# Fitting a helical minibinder to a YdhG-like domain

This site on an Actinomycetes YdhG-like domain-containing protein sets aromatic rings beside charged side chains. A binder must cover the greasy surfaces while finding partners for any charges it shields from water.

Target sequence: MPAPKVASVEEFFARLDDVQRPHVEALRALSLEAAEGTEIVEALKFNVPAYAAQTMVWTLQVFKNHCSVRFPVAFFVDRRDEAIAAGYDAIEGALKIRWDQEVPEAIVRRLLAERVDDYEAGHTAWSTPGQRTRPKT

Starting minibinder, 63 residues: MSYISRRIERLERILEKTRNSTALDRAYDSLPYLHSQKNLTREERRRLERLIEELNKKSGEVD

A model of the two together, with the target as the first chain:
């Protein structure tokens, strides 16, 4: 029997435990709010909930002791200060929310709205833009 | 080794050794870029799919 995999966004959320569920469902609600009226749709990508149009715009992730909202580094690296000042850990491409912390809904709502604007302004590549040349072998 | 294959190999090493979510978060940062490359070989694509599965398994195991 193969190792179990999440087959859908609904299955991802169904497998959350009682501590994880309220946090991650709050992030899902904020994500659906931000995507409303845009071309961004919820889908399962990389076995996690992803909010994507032509390319990925953001994703939600679950770890043992926290969940994350993940953005392109180019968008998020310079937008970490507010979350850090509010007591949340943030790395270059992700805001981290421990299970013993409240979801910072105002901060997340603002970040998602800003990322939608960033995407619609043409910053659609997830990583460093465009014309990366592969080394030839 | 191609650039993409080197990036995949680095991610594979990270997954073998890491015990923390920060390293896994950084690995997740690379995946959309690598997976979107049009010129992936069949082997590179297979390795990336395997990495995605292993990252998700480990994400439930680390702090």
């Amino acid at each position: 029997m193969p190792a179990p995999k999440v087959a859908s966004v609904e299955e991802f959320f169904a497998r959350l435990d009682d501590v994880q569920r309220p946090h991650v469902e709050a992030l899902r609600a904020l994500s659906l709010e931000a995507a409303e009226g845009t071309e961004i749709v919820e889908a399962l990508k990389f076995n996690v909930p992803a909010y994507a149009a032509q390319t990925m715009v953001w994703t939600l992730q679950v770890f043992k002791n926290h969940c994350s909202v993940r953005f392109p580094v180019a968008f998020f690296v310079d937008r970490r200060d507010e979350a850090i000042a509010a007591g949340y850990d943030a790395i270059e491409g992700a805001l981290k929310i421990r299970w013993d912390q409240e979801v910072p809904e105002a901060i997340v709502r603002r970040l998602l709205a800003e990322r939608v604007d960033d995407y619609e302004a043409g910053h659609t590549a997830w990583s460093t833009p465009g014309q990366r040349t592969r080394p030839k072998t | 080794m191609s650039y993409i294959s080197r990036r995949i190999e680095r991610l594979e090493r990270i997954l073998e050794k890491t015990r923390n979510s920060t390293a896994l978060d950084r690995a997740y940062d690379s995946l959309p870029y690598l997976h979107s490359q049009k010129n992936l070989t069949r082997e590179e694509r297979r390795r990336l799919e395997r990495l995605i599965e292993e990252l998700n398994k480990k994400s439930g195991e680390v702090d």

All structures and outcomes here are computed rather than measured. Each mutant is compared with the parent sequence, the best design so far, and all edits are in the binder.

## T22->N

Q: True or false: T22->N would cost the binder some predicted binding.

A: False; predicted binding is retained. T22, on binder helix 2, hydrogen-bonds to target K96. Asparagine could do likewise, but its placement is uncertain. The parent sequence keeps threonine.

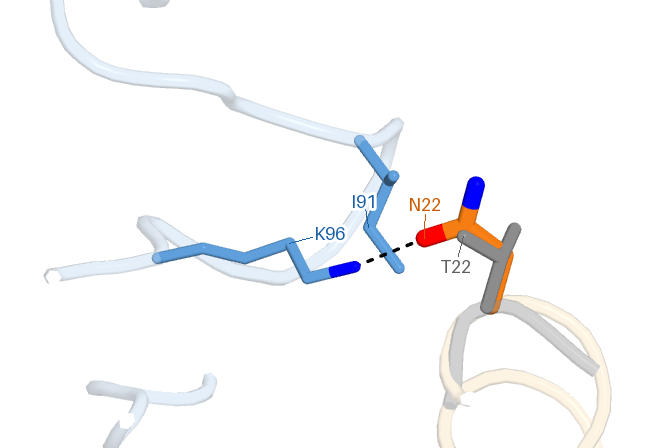
T22->N beside target I91 and K96, with the old side chain gray, the new one orange and target residues blue. The close-ups each come from a single predicted structure, whose polar contacts are dashed; only those that persist from model to model count as bonds in the text.

## Y28->W

Q: Does Y28->W leave predicted affinity intact?

A: No, predicted affinity actually increases. On helix 2, tyrosine rests against target Q61, F63 and R70. Tryptophan keeps these neighbors and adds target F46 and V48, suggesting that its larger ring covers more nonpolar surface. The edit is carried forward.

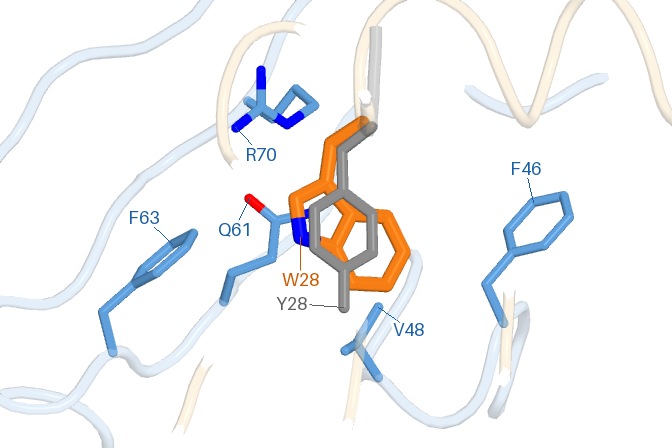
Y28->W among target F46, V48, Q61, F63 and R70.

## H35->N + S59->Q + D63->I

Q: Can you assess whether H35->N + S59->Q + D63->I makes a better or a worse binder?

A: A worse binder, by prediction. In the parent sequence, H35 touches target F46, S59 meets target F63 and the K64 backbone, and terminal D63 hydrogen-bonds to target N65 and H66. The mutant cannot be placed reliably, and no single edit can be blamed.

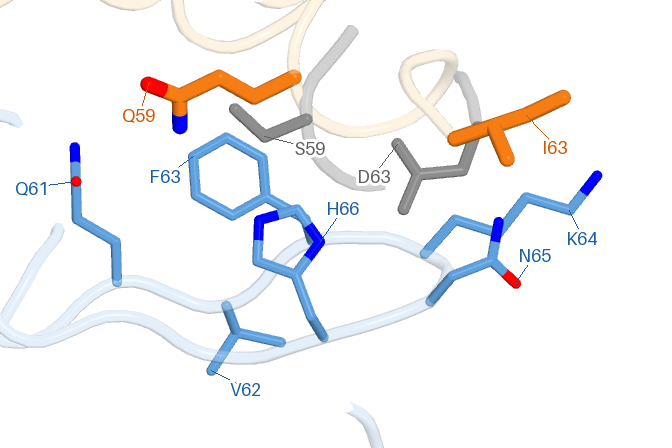
D63->I and S59->Q near target residues Q61 through H66.

## R7->L + S21->A + W28->L

Q: How does R7->L + S21->A + W28->L affect predicted binding?

A: Negatively. Binder R7 only grazes the target, whereas S21 hydrogen-bonds to target K96 and W28 spans target F46 and F63. Losing the hydroxyl or the broad ring could matter, but the new contacts are uncertain.

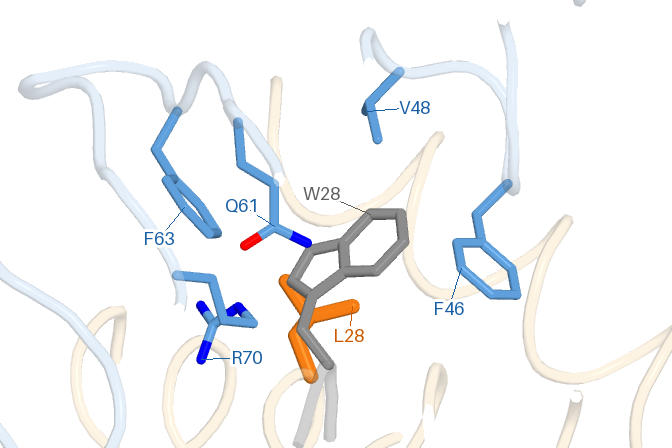
W28->L against target F46, V48, Q61, F63 and R70.

## P32->A

Q: Could P32->A give the binder a tighter hold?

A: No, a looser hold is predicted. P32, on helix 2, nestles against target F46, M56 and W126. Alanine probably fills this nonpolar patch less fully, though no dependable structure confirms that.

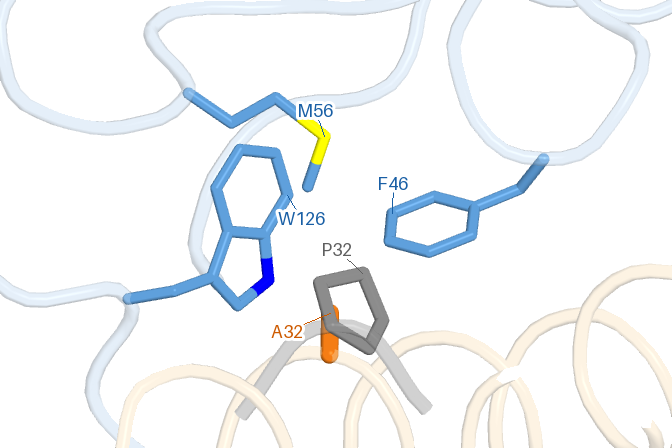
P32->A beside target F46, M56 and W126.

## G60->Q

Q: True or false: G60->Q would cost the binder some predicted binding.

A: False; the predicted gain is large. Glycine on helix 3 merely brushes target K64, while glutamine hydrogen-bonds to the backbone of target V62 and may also steady the helix. Elsewhere, binder D25 gains contact with target K96, and binder Y33 with target W126. Binder D29 loses its hydrogen bond to target W126 and nears the like-charged target E92. Q60 joins W28 in the parent sequence.

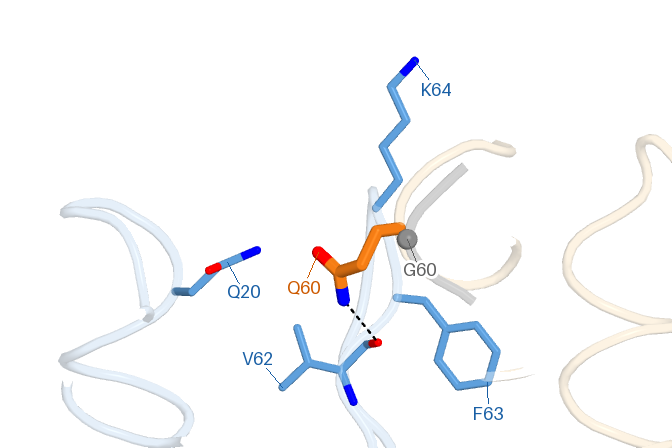
G60->Q with target Q20, V62, F63 and K64.

## Y3->W + D25->S + Y33->K

Q: Does Y3->W + D25->S + Y33->K leave predicted affinity intact?

A: No, predicted affinity drops sharply. Binder D25, on helix 2, forms salt bridges with target R70 and K96 and hydrogen bonds with target H66 and S68. Serine lacks that charge. However, binder Y3 and Y33 also touch the target's tail, and the mutant's geometry is unresolved, so the cause stays open.

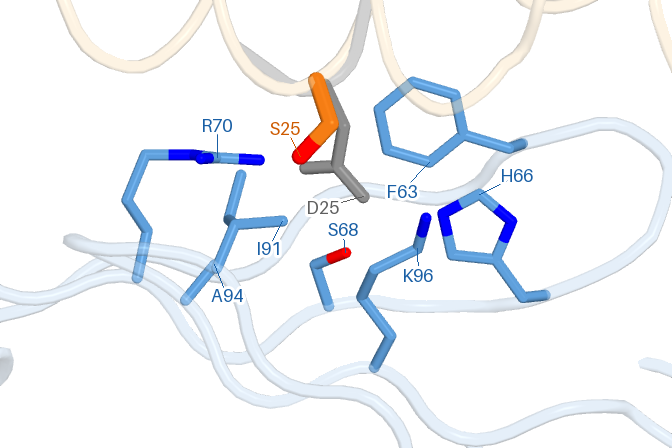
D25->S, overlaid on the parent sequence's pose, near target H66, S68, R70 and K96.

## L31->F

Q: Would you judge that L31->F makes a better or a worse binder?

A: A worse one is predicted. Leucine on helix 2 has no steady target contact, and phenylalanine reaches target F46. Binder D29 regains its bond to target W126, but binder W28 loses target V48. The added ring may fit poorly with its present neighbors.

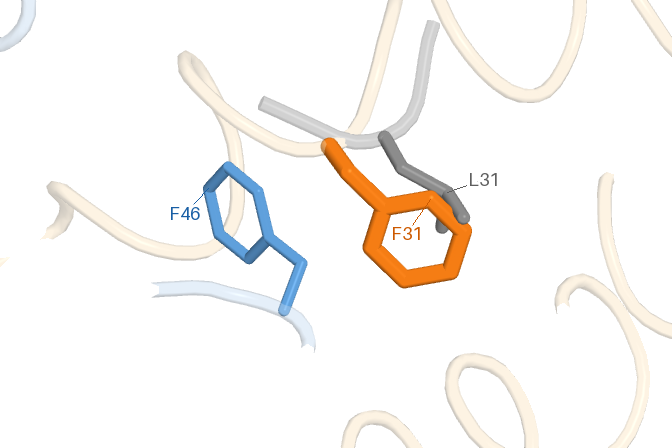
L31->F beside target F46.

## T22->N with W28 and Q60 present

Q: What's the effect of T22->N on predicted binding now?

A: Strongly negative. Asparagine preserves the hydrogen bond to target K96, yet binder Y33 loses contact with target W126 and T128. The local chemistry does not explain this. An edit that is neutral in one parent sequence can be costly in another.

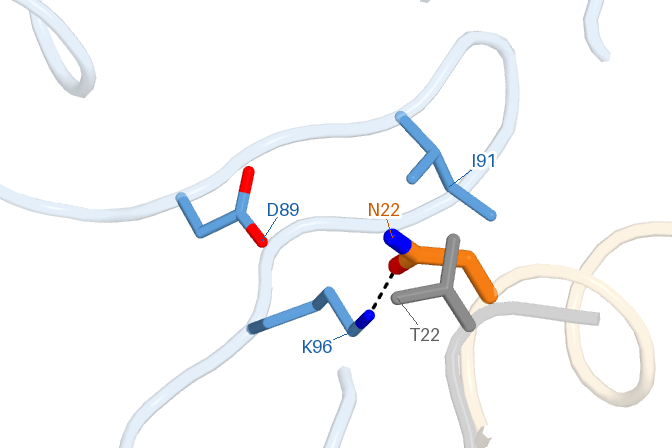
T22->N near target D89, I91 and K96.

## Y3->F + D25->S + L40->D

Q: Could Y3->F + D25->S + L40->D tighten the binder's hold?

A: No, the predicted hold is far looser, with no trustworthy arrangement. Binder Y3 hydrogen-bonds to the backbone of target G130 and R132, while binder loop residue L40 makes no lasting contact. Removing the D25 charge is again a suspect, though never tested alone.

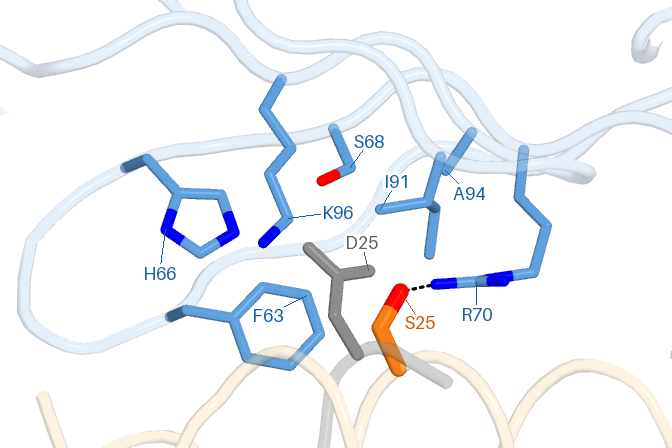
D25->S among target F63, H66, S68, R70 and K96.

## S59->N

Q: True or false: S59->N would cost the binder some predicted binding.

A: True, much predicted binding is lost. On helix 3, both residues touch target F63 and bond backbone to backbone with target K64. Binder W28 slips from target V48, but the contacts do not account for so large a drop.

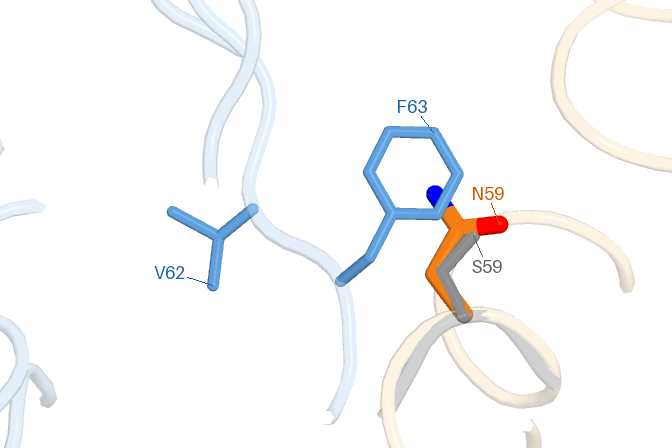
S59->N beside target V62 and F63.

## R26->E + I52->M + S59->D

Q: Does R26->E + I52->M + S59->D leave predicted affinity intact?

A: No, predicted affinity falls steeply. Binder R26 forms a salt bridge with target E92, which glutamate would be expected to repel. The other edits change helix 3 residues lying against target F46 and F63. Any could contribute, and the new contacts are unknown.

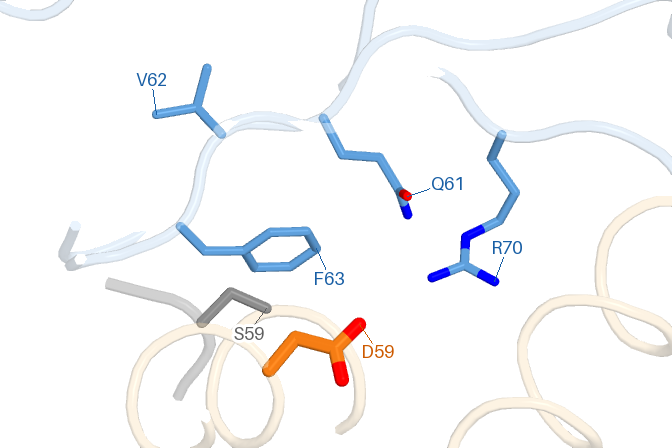
S59->D near target Q61, V62, F63 and R70.

## P32->F

Q: Can you assess whether P32->F makes this binder better or worse?

A: Worse, as modelled. Phenylalanine keeps proline's partners and adds target R70. Meanwhile, binder D25, R26 and W28 lose their links to target S68, E92 and V48, respectively. With alanine also unfavorable, this position may prefer an intermediate size.

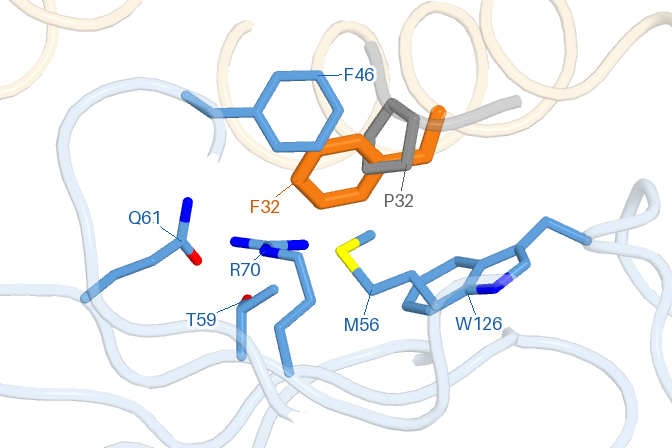
P32->F among target F46, M56, R70 and W126.

## D25->Y + K57->R + Q60->A

Q: What's the effect of D25->Y + K57->R + Q60->A on predicted binding?

A: Strongly negative. Tyrosine retains aspartate's hydrogen bonds and touches more residues, but forfeits the salt bridges to target R70 and K96. Alanine gives up the bond to target V62, while binder position 57 has no steady contact either way. Either polar loss might outweigh the added packing.

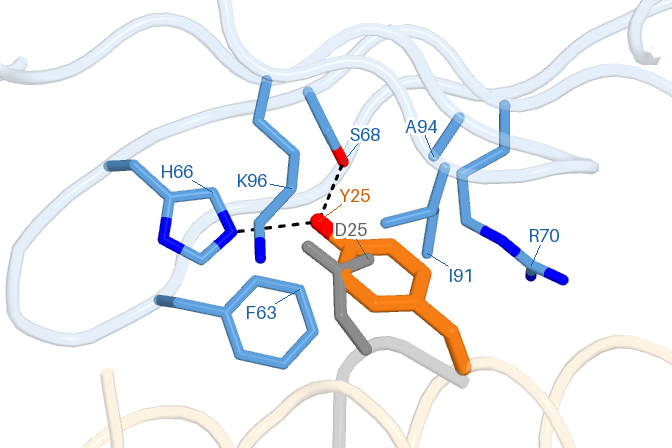
D25->Y with target F63, S68, R70, A94 and K96.

## T22->D

Q: Could T22->D give the binder a tighter hold?

A: No, a much looser hold is predicted. The hydrogen bond to target K96 becomes a salt bridge, but binder D63 loses its own with target K64, and binder W28 leaves target V48. Aspartate may suit this helix poorly, especially one turn from the acidic D25.

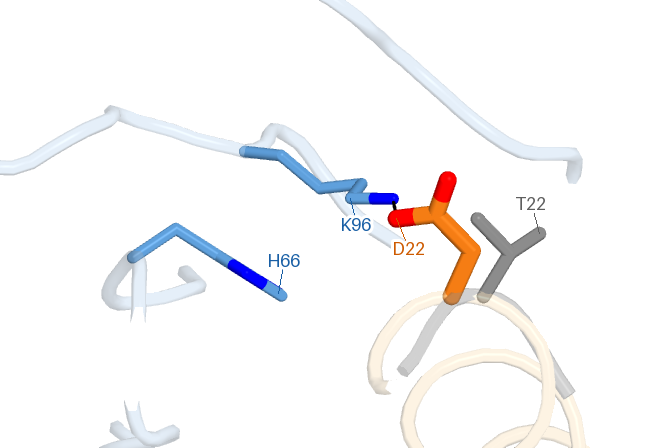
T22->D beside target H66 and K96.

## D25->E + L31->F + P32->I

Q: True or false: D25->E + L31->F + P32->I would cost the binder some predicted binding.

A: False; predicted binding rises greatly, and all three edits are kept. Glutamate preserves the salt bridge to target R70 and the hydrogen bonds to target H66 and S68, though not the salt bridge to target K96. Phenylalanine meets target F46, and isoleucine covers target F46, M56 and W126. Binder L24 also gains target F63.

No single edit earns the credit. Since L31->F is unfavorable alone, its companions may either accommodate it or outweigh it. Binder W28 loses target V48 here too, so that loss alone is a weak explanation for the earlier setbacks.

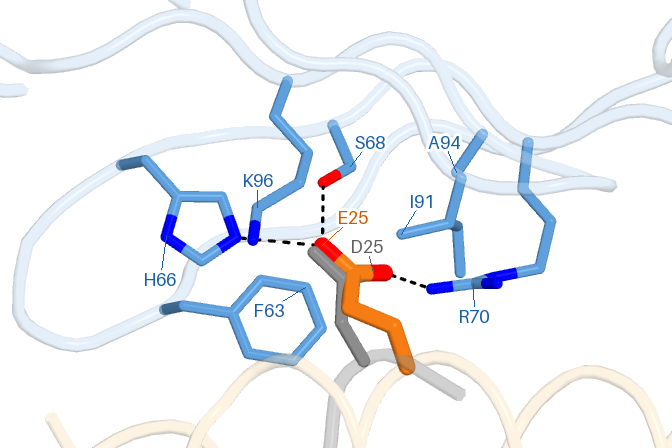
D25->E among target F63, H66, S68, R70 and K96.

## What this target wants from a binder

The best design carries D25->E + Y28->W + L31->F + P32->I + G60->Q and is predicted to bind far better than the start.

Final sequence: MSYISRRIERLERILEKTRNSTALERAWDSFIYLHSQKNLTREERRRLERLIEELNKKSQEVD

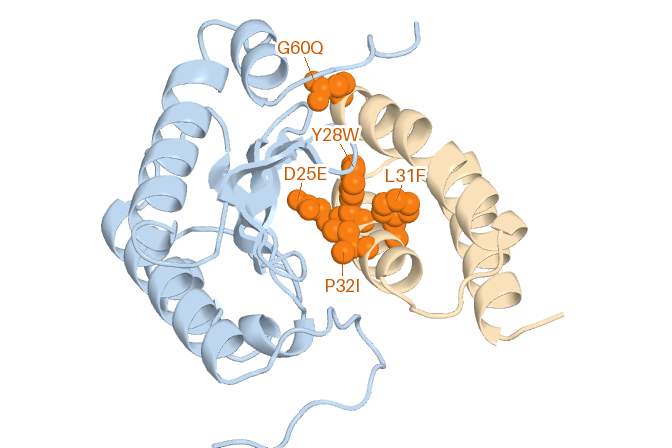
The final complex, with the target pale blue, the binder pale orange and side chains that differ from the start as orange spheres.

The predictions favor an interface carried by binder helix 2. It offers an acid at 25 for target R70, H66 and S68, tryptophan at 28 across target F46 and F63, and a medium-sized nonpolar residue at 32 against target F46, M56 and W126. Phenylalanine at 31 is supported only alongside binder E25 and I32. On helix 3, the predictions favor small serine at 59 and glutamine at 60, which reaches the target backbone. Binder R26 and Y33 seem worth keeping, though neither is tested alone.

The predictions discourage alanine or phenylalanine at 32, asparagine at 59, and asparagine or aspartate at 22 once W28 and Q60 are present. Every mutant lacking the acid at 25 also fares far worse, although each carries other edits.